Side-chain replacements in a nanobody against a Streptomyces STAS domain protein

The target was a STAS domain-containing protein from Streptomyces, possibly a single domain of it.

Target sequence: MTVTGPAQYHLLSLPDGSCETVSCLASVIRCRATVPTVIVDVTAVQRLSIDALAVLVRKAMRLHAADGQLLLAGPCPAVRKVIERTGTGPLLPVFTDSTAALRALAEDGRVWHHVELPAGRSALFAEPPPPEL

Starting nanobody, numbered sequentially along the chain: EVQLVESGGRLVRTGGSLRLSCAASGFKYPIPLMGWFRQAPGKEREVVAAIVLSGGFTWHADSVKGRFTISRDNAKNTVYLQMNSLKPEDTAVYYCAAIATGGNKYRLKFYWGQGTQVTVSS

A model of the two together, with the target as the first chain:
């Protein structure tokens, strides 16, 4: 039985799918943080390089090892296709938008609360909480 | 009962080669991902390589790129790690891992093997 705390998540936006940008976002997500569940909004991403996908997969693996997960919100058809072709969907589940991702998390019956990442480099990727369900 | 059975770890000389294997059994559903981790004395366990079993996507840590290759045999739910050009710093216990559903629709669970010792001598 895992220790249950409040159901909490971080929400971050990717401005593009380059390996550099995705690596920077991955560096602000700390697997040892108190909140290992992250929704990454990818609506601005038109193309996701294979190297960037590998960074996301590695981060997702580390989050799962900490009893968390990484959810993708808003991928365009090109990004969805890369995830489908590589078979990475189980590690990187995709949703229409962040509201749909939050709704999927809440299927466990818990109320999930948005938490901002600590100040610093995370400010480049933080966004306001999504509307309440 | 879920089992991961590793084999192949042993003592080898610097520059040598070794092949590890890990067979998975007892899983109710296809395993989406398997991989190799290693832990050297006094260090944290680190990811060495991973493979998505359905699509064949692979990832290798920078420290082993060009020297180690992960591969799979999906009919046997088995993954392999071919380790070439071994260095003393590769000395570690190597753990097989499977990342599969633990009953939650969006949350996966790690399943670990017992570990196999690889020792690279000068």
């Amino acid at each position: 039985m895992t220790v249950t705390g409040p159901a909490q998540y971080h929400l971050l936006s990717l401005p593009d799918g380059s390996c550099e940008t995705v690596s920077c976002l991955a560096s602000v997500i700390r697997c040892r943080a108190t909140v290992p569940t992250v929704i990454v909004d990818v609506t601005a991403v038109q193309r996701l390089s294979i190297d960037a996908l590998a960074v996301l997969v590695r981060k997702a693996m580390r989050l799962h090892a900490a009893d968390g997960q990484l959810l993708l919100a808003g991928p365009c058809p090109a990004v969805r296709k890369v995830i489908e072709r590589t078979g990475t969907g189980p590690l990187l589940p995709v949703f229409t938008d962040s509201t749909a991702a939050l709704r999927a998390l809440a299927e466990d019956g818990r109320v999930w609360h948005h938490v901002e990442l600590p100040a610093g480099r995370s400010a480049l990727f933080a966004e306001p909480p999504p509307p309440e369900l | 009962e879920v089992q991961l059975v590793e084999s192949g770890g042993r003592l080898v000389r610097t520059g040598g080669s070794l092949r590890l294997s890990c067979a998975a059994s007892g899983f109710k559903y296809p395993i989406p991902l398997m991989g190799w981790f290693r832990q050297a004395p006094g260090k944290e366990r680190e990811v060495v390589a991973a493979i998505v079993l359905s699509g064949g996507f692979t990832w290798h840590a920078d420290s082993v790129k060009g020297r180690f290759t992960i591969s799979r045999d999906n009919a046997k739910n088995t993954v392999y790690l071919q380790m070439n050009s071994l260095k003393p710093e590769d000395t570690a216990v190597y753990y097989c891992a499977a990342i599969a559903t633990g009953g939650n629709k969006y949350r996966l669970k790690f399943y670990w093997g017992q570990g196999t010792q690889v020792t690279v001598s000068s």

Nothing was measured in the laboratory; all structures and effects on binding were computed predictions.

The first mutant, P32L/S54N, was predicted to be advantageous. In CDR1, Leu32 lay against the target's Pro90, as proline had. In CDR2, Asn54 brushed target Thr86 and Gly87, where serine had reached only Gly87. Elsewhere, binder Ile99 gained contact with target Leu91, while binder Phe110 left target Met61. Neither replacement could be credited alone, and both entered the working design, the best sequence so far and the basis for the next comparison.

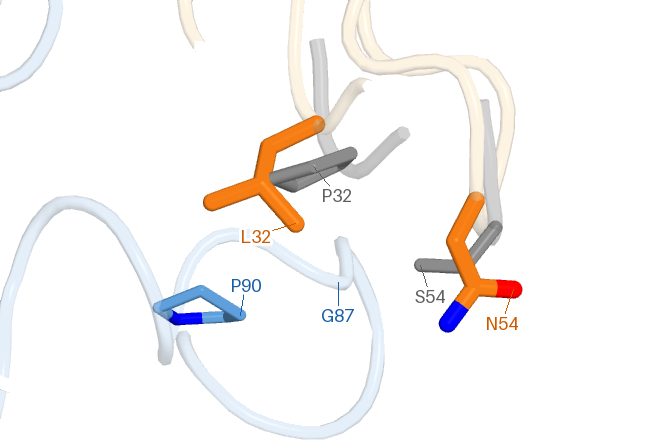
P32L and S54N near target Gly87 and Pro90, with old side chains gray, new ones orange and target residues blue. Throughout, dashed lines are the polar contacts of just the one model drawn; only those that persist from model to model count as bonds in the text.

A50L/G55E/Y106W was predicted to be severely damaging. Binder Ala50 had rested on target Met61, Gly55 had grazed target Thr86, and Tyr106 in CDR3 had covered target Phe95 and Ala104. The mutant could not be placed reliably on the target. Each replacement added bulk, so crowding was a plausible cause, though its location was unknown.

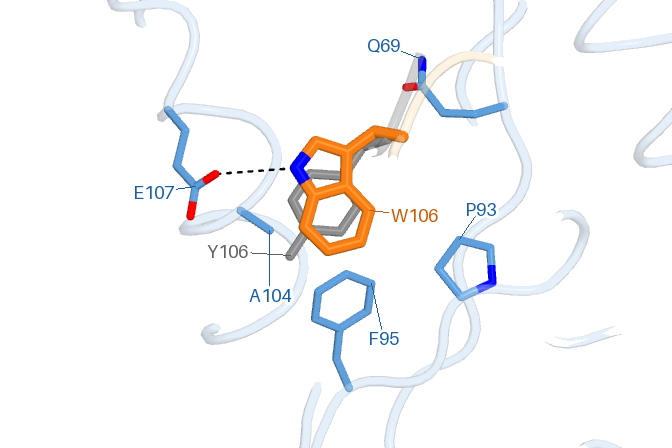
Y106W beside target Gln69, Pro93, Phe95, Ala104 and Glu107.

For V52Y/Y106M/F110R, the predicted effect was also very damaging, and no dependable binding arrangement emerged. Binder Val52 had sat lightly against target Thr86 to Thr88 and Leu91, where tyrosine may have been too large. CDR3 also lost the ring facing target Phe95, and took on a charge where Phe110 had met target His64 and Ala65. Any of these could have been responsible.

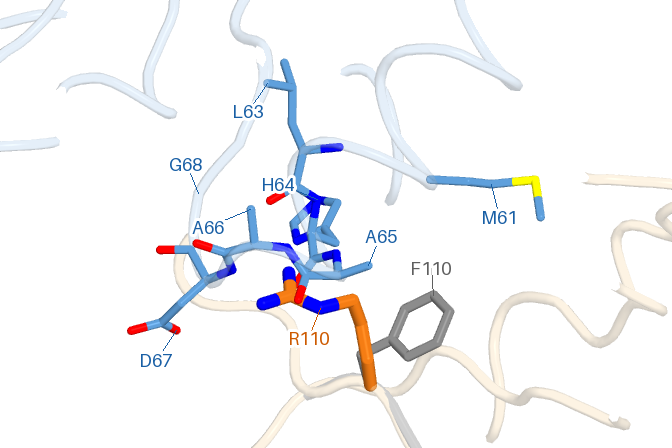
F110R laid onto the earlier design's pose, near target Met61, His64, Ala65 and Asp67.

L32N/M34F, both in CDR1, was predicted to be damaging. Asn32 kept leucine's contact with target Pro90, and position 34 had no lasting target contact before or after. However, binder Val47 lost target Arg58, and binder Ile99 lost target Met61. This suggested an indirect effect, perhaps from fitting a rigid ring within the nanobody. The working design stayed as it was.

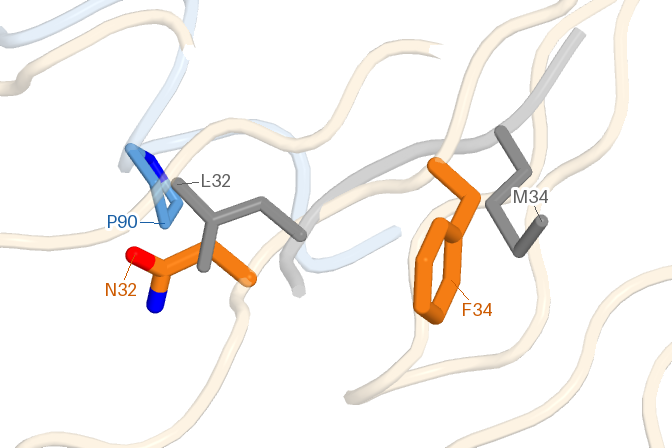
L32N and M34F, shown with target Pro90.

L33I/L108A/K109R came out as advantageous in the prediction and was carried forward. Ile33 in CDR1 kept target Leu91 but gave up Met61. In CDR3, Ala108 only skimmed target His64 and Pro90, whereas leucine had pressed against His64 and Leu91; position 109 remained without a steady partner. Binder Glu44 gained a salt bridge to target Arg62, which binder Val47 also reached, and binder Trp59 gained target Val57. Packing against target Ala54 was lost, as was that between binder Ile99 and target Met61. The surfaces may have settled together differently, but no single replacement could take the credit.

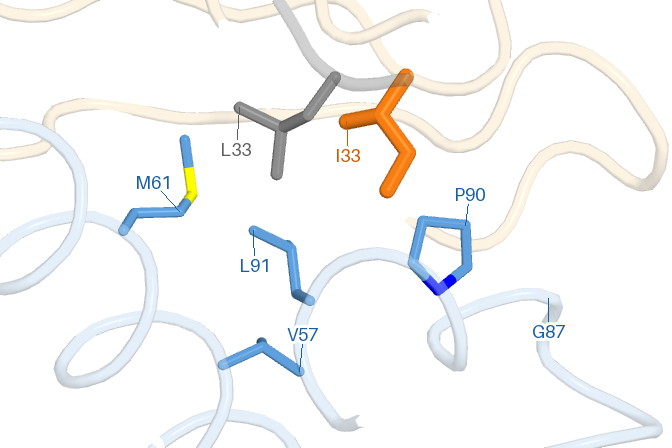
L33I among target Val57, Met61, Gly87, Pro90 and Leu91.

I33F/V52L was predicted to be highly damaging. Binder Ile33 had packed against target Leu91, and binder Val52 against target Gly87, but the mutant gave no trustworthy complex. Both replacements stayed hydrophobic, so the likelier problem was the size or shape of what replaced these compact, beta-branched residues.

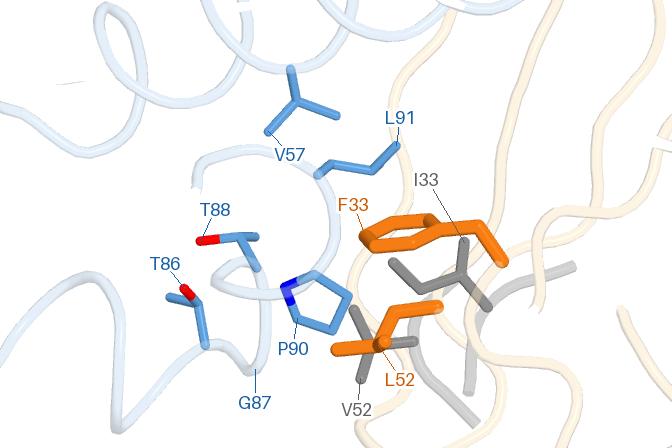
I33F and V52L near target Val57, Thr86, Gly87, Thr88, Pro90 and Leu91.

The prediction for I33L/F110Y was strongly damaging too. Leu33 regained target Met61, and Tyr110 hydrogen-bonded to that residue's backbone while losing phenylalanine's contact with target Leu91. The nanobody shifted, and its Trp59 came away from target Val57, Met61 and Leu91. The new hydrogen bond apparently did not repay the loss of hydrophobic packing.

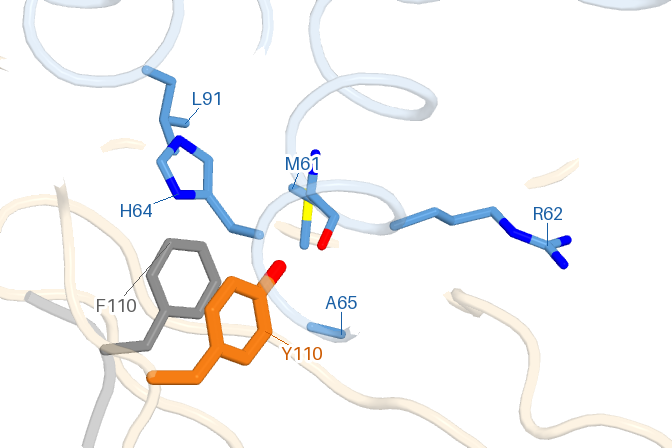
F110Y beside target Met61, Arg62, His64, Ala65 and Leu91.

G56A alone was predicted to be severely damaging. This CDR2 glycine had no stable target contact, and alanine only just reached target Arg85. Binder Trp59 gained target Ala54 but lost Met61 and Leu91. Glycine allows backbone angles that other residues resist, so the added methyl group may have disturbed the turn that helped position Trp59.

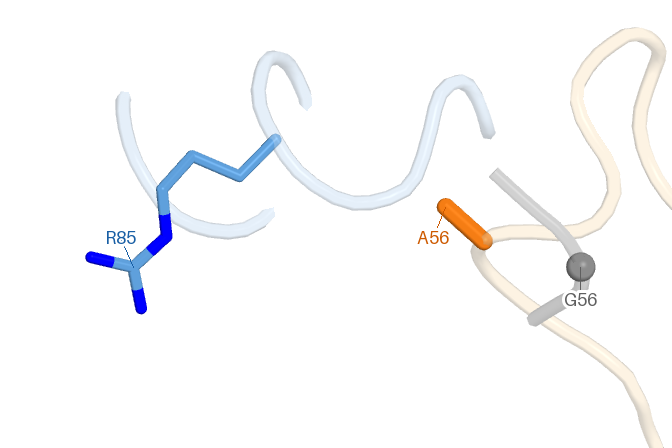
G56A next to target Arg85.

Another single replacement, V52S, was predicted to be very damaging. Valine had packed against target Gly87; serine instead hydrogen-bonded to the backbone of target Thr86, and binder Asn54 to that of target Arg85. Binder Phe57 traded target Leu53 for Ala54 and Val57, and binder Trp59 lost target Val57 and Met61. Interface hydrogen bonds must compete with water, and these seemed a poor exchange for the earlier seating of the rings.

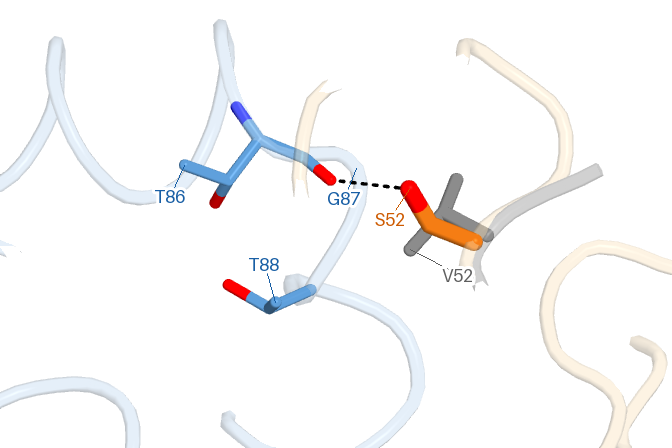
V52S against target Thr86, Gly87 and Thr88.

I33M/F57T had a severely damaging predicted effect, with no credible placement on the target. Phe57 in CDR2 had spanned target Ile50, Leu53, Thr86 and Thr88, a patch threonine was probably too small to cover. Flexible methionine might also have fitted target Leu91 less well than Ile33 had.

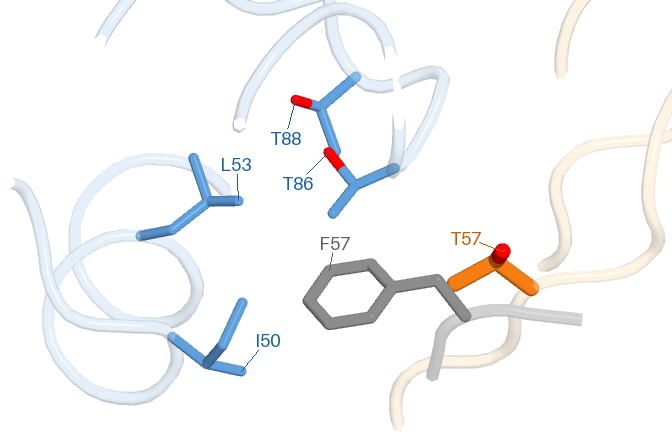
F57T facing target Ile50, Leu53, Thr86 and Thr88.

V52S/N104R was predicted to be highly damaging. Position 104 in CDR3 held no steady target contact in either form. Ser52 again bonded to the backbone of target Thr86, this time retaining Gly87, and binder Trp59 again lost target Val57 and Met61. The resemblance to V52S alone suggested that serine was enough to explain the result.

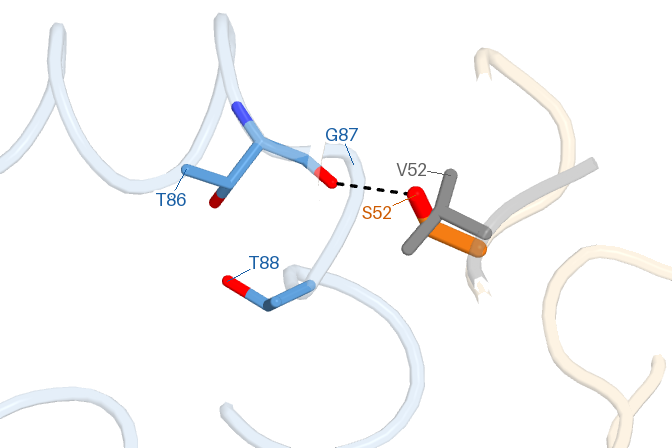
V52S with target Thr86, Gly87 and Thr88.

With L32I/F57S/I99L, the prediction was again strongly damaging, and the binding geometry was left uncertain. The replacements at binder positions 32 and 99, which had touched target Pro90 and Leu91 respectively, were conservative. Removing the Phe57 ring from target Ile50 and Leu53 was the more drastic change and the likelier cause, although it was not isolated.

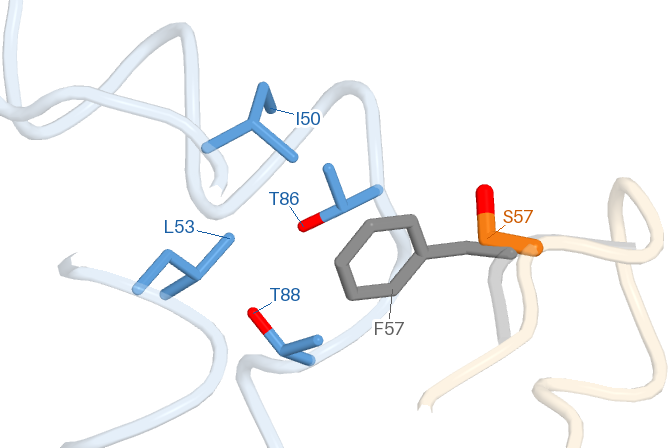
F57S laid onto the earlier design's pose, by target Ile50, Leu53, Thr86 and Thr88.

G102P was predicted to be advantageous and joined the working design. Neither glycine nor proline at this CDR3 position made a persistent target contact, so the contacts did not explain the gain. Proline restricts the backbone and may have steadied a useful loop conformation.

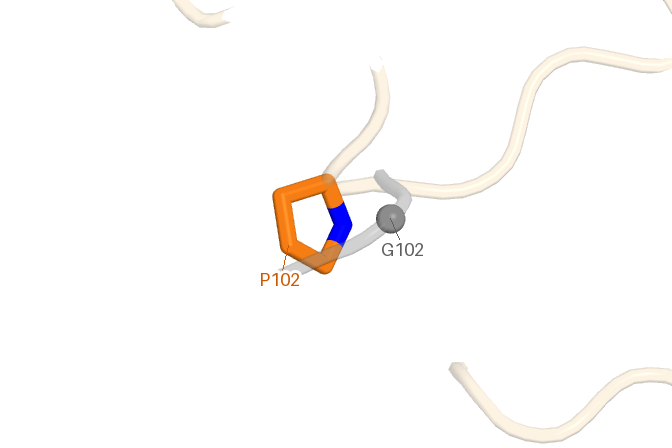
G102P, with no target residue close enough to draw.

L32N/A100V was also predicted to be advantageous, and both replacements were kept. Asn32 stayed on target Pro90, while Val100, like alanine, had no steady target partner. Further along CDR3, Tyr106 gained a hydrogen bond to target Gln69 and packing with Leu71, and binder Arg107 bonded to the backbone of target Gly68. Valine may have braced the loop. L32N had earlier appeared in a damaging pair, so its own contribution remained unclear.

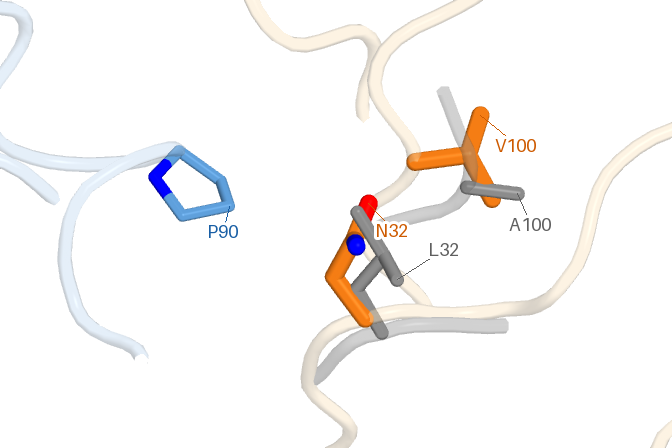
L32N and A100V, shown with target Pro90.

Y106P/R107K/F110Y was predicted to be damaging. Tyr106 had engaged target Gln69, Leu71, Pro93, Phe95 and Ala104; proline merely grazed Pro93 and Phe95. Binder Arg107 had formed a salt bridge with target Asp67 and hydrogen bonds to Gln69 and the backbones of Asp67 and Gly68. Lysine only leaned on target His64, suggesting that charge alone could not reproduce arginine's network. Binder Tyr110 kept phenylalanine's partners, which pointed toward the other two replacements.

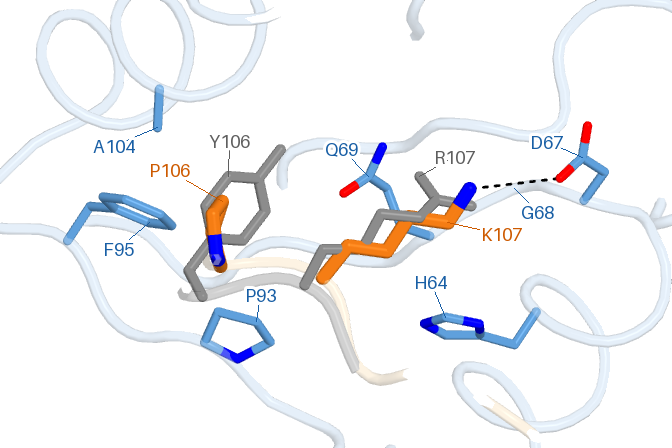
Y106P and R107K near target His64, Asp67, Gly68, Gln69, Pro93 and Phe95.

A severely damaging outcome was predicted for R107Q/F110P. Gln107 retained none of arginine's bonds to the target's Asp67 to Gln69 loop. Binder Pro110 scarcely reached target His64, where phenylalanine had covered Met61, His64 and Leu91. Binder Tyr106 also lost target Gln69 and Leu71, and binder His60 its backbone hydrogen bond to target Arg58. Polar and hydrophobic losses probably both contributed.

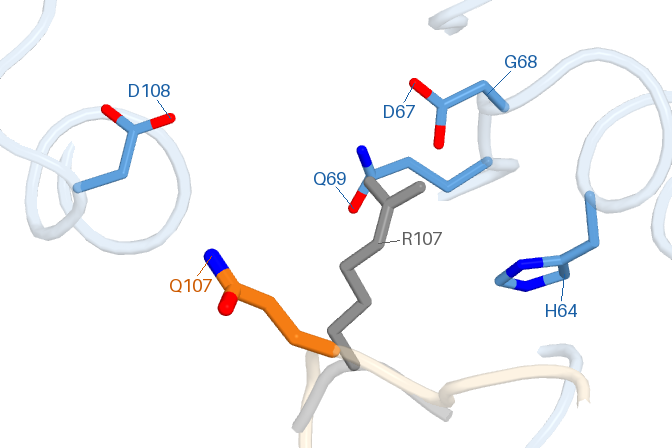
R107Q beside target His64, Asp67, Gly68, Gln69 and Asp108.

I33W/F57H/A108S was predicted to be very damaging and yielded no reliable complex. Tryptophan may have crowded the site of Ile33 on target Leu91, while histidine offered a more polar ring to target Ile50 and Leu53. Binder Ala108 had only lightly met target His64 and Pro90, making serine a less obvious suspect.

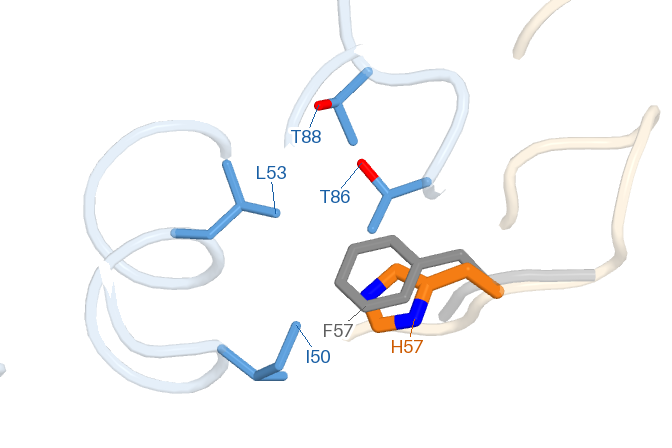
F57H laid onto the earlier design's pose, by target Ile50, Leu53, Thr86 and Thr88.

L53Y, in the binder's CDR2, was predicted to be strongly damaging. Neither side chain contacted the target consistently, yet binder Val52 lost target Gly87, and binder Glu44 lost its packing and salt bridge with target Arg32. Direct contacts gave no explanation; the ring may have altered the loop's shape.

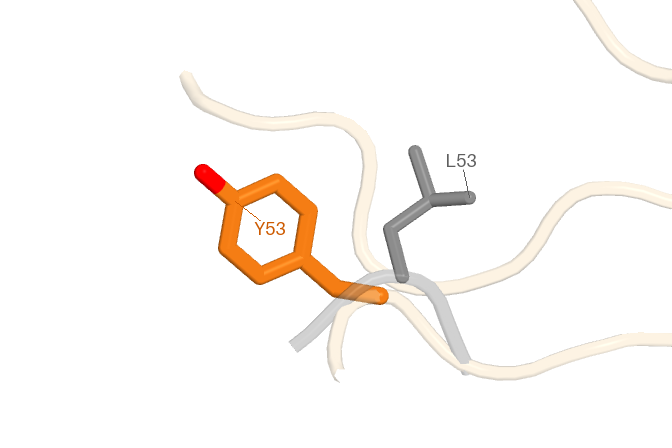
L53Y, with no target residue near enough to be shown.

The best design overall was the working design reached with L32N/A100V. It differed from the start by P32N/L33I/S54N/A100V/G102P/L108A/K109R, a combination predicted to be highly advantageous, and its interface was modelled with confidence.

Final sequence: EVQLVESGGRLVRTGGSLRLSCAASGFKYPINIMGWFRQAPGKEREVVAAIVLNGGFTWHADSVKGRFTISRDNAKNTVYLQMNSLKPEDTAVYYCAAIVTPGNKYRARFYWGQGTQVTVSS

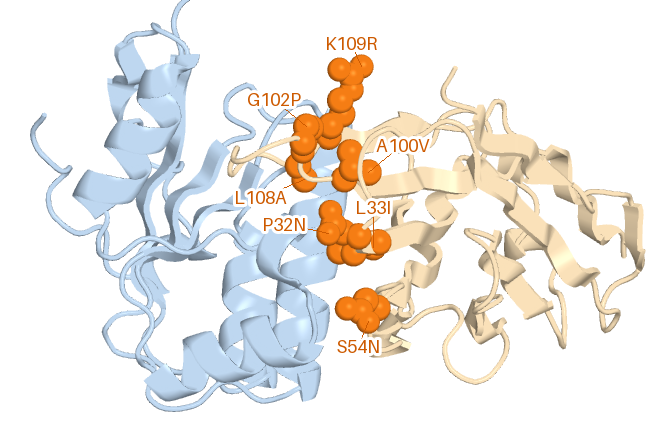
The whole final complex, with the target pale blue, the binder pale orange and side chains that differ from the start as orange spheres.

The predictions favored a binder that covered the target's hydrophobic surface around Met61 and Leu91. Binder Trp59 and Phe110 reached both residues, supported by binder Ile33, Phe37, Val47 and Ala50. Binder Phe57 supplied a nonpolar ring for target Ile50 and Leu53; every mutant lacking it fared far worse, although each carried other replacements. Compact, beta-branched side chains were favored at binder positions 33 and 52, and a small one sufficed at 108.

Around this core, the predictions favored Tyr106, which combined packing near target Phe95 with a hydrogen bond to Gln69, and binder Arg107, whose guanidinium group suited the target's Asp67 to Gln69 loop. The framework contributed acidic side chains, with Glu44 pairing with target Arg32 and Arg62, and binder Asp62 with target Arg58. Binder residues without steady target contacts mattered too: Leu53, Gly56 and Pro102 were each preferred to the alternative examined, and Val100 possibly helped.

The predictions argued against serine at binder position 52 and, less directly, against added bulk at 33, 50 or 52 and the loss of Arg107 or the rings at 57, 106 and 110. New hydrogen bonds brought no net predicted benefit when Trp59 lost its hydrophobic packing along the way.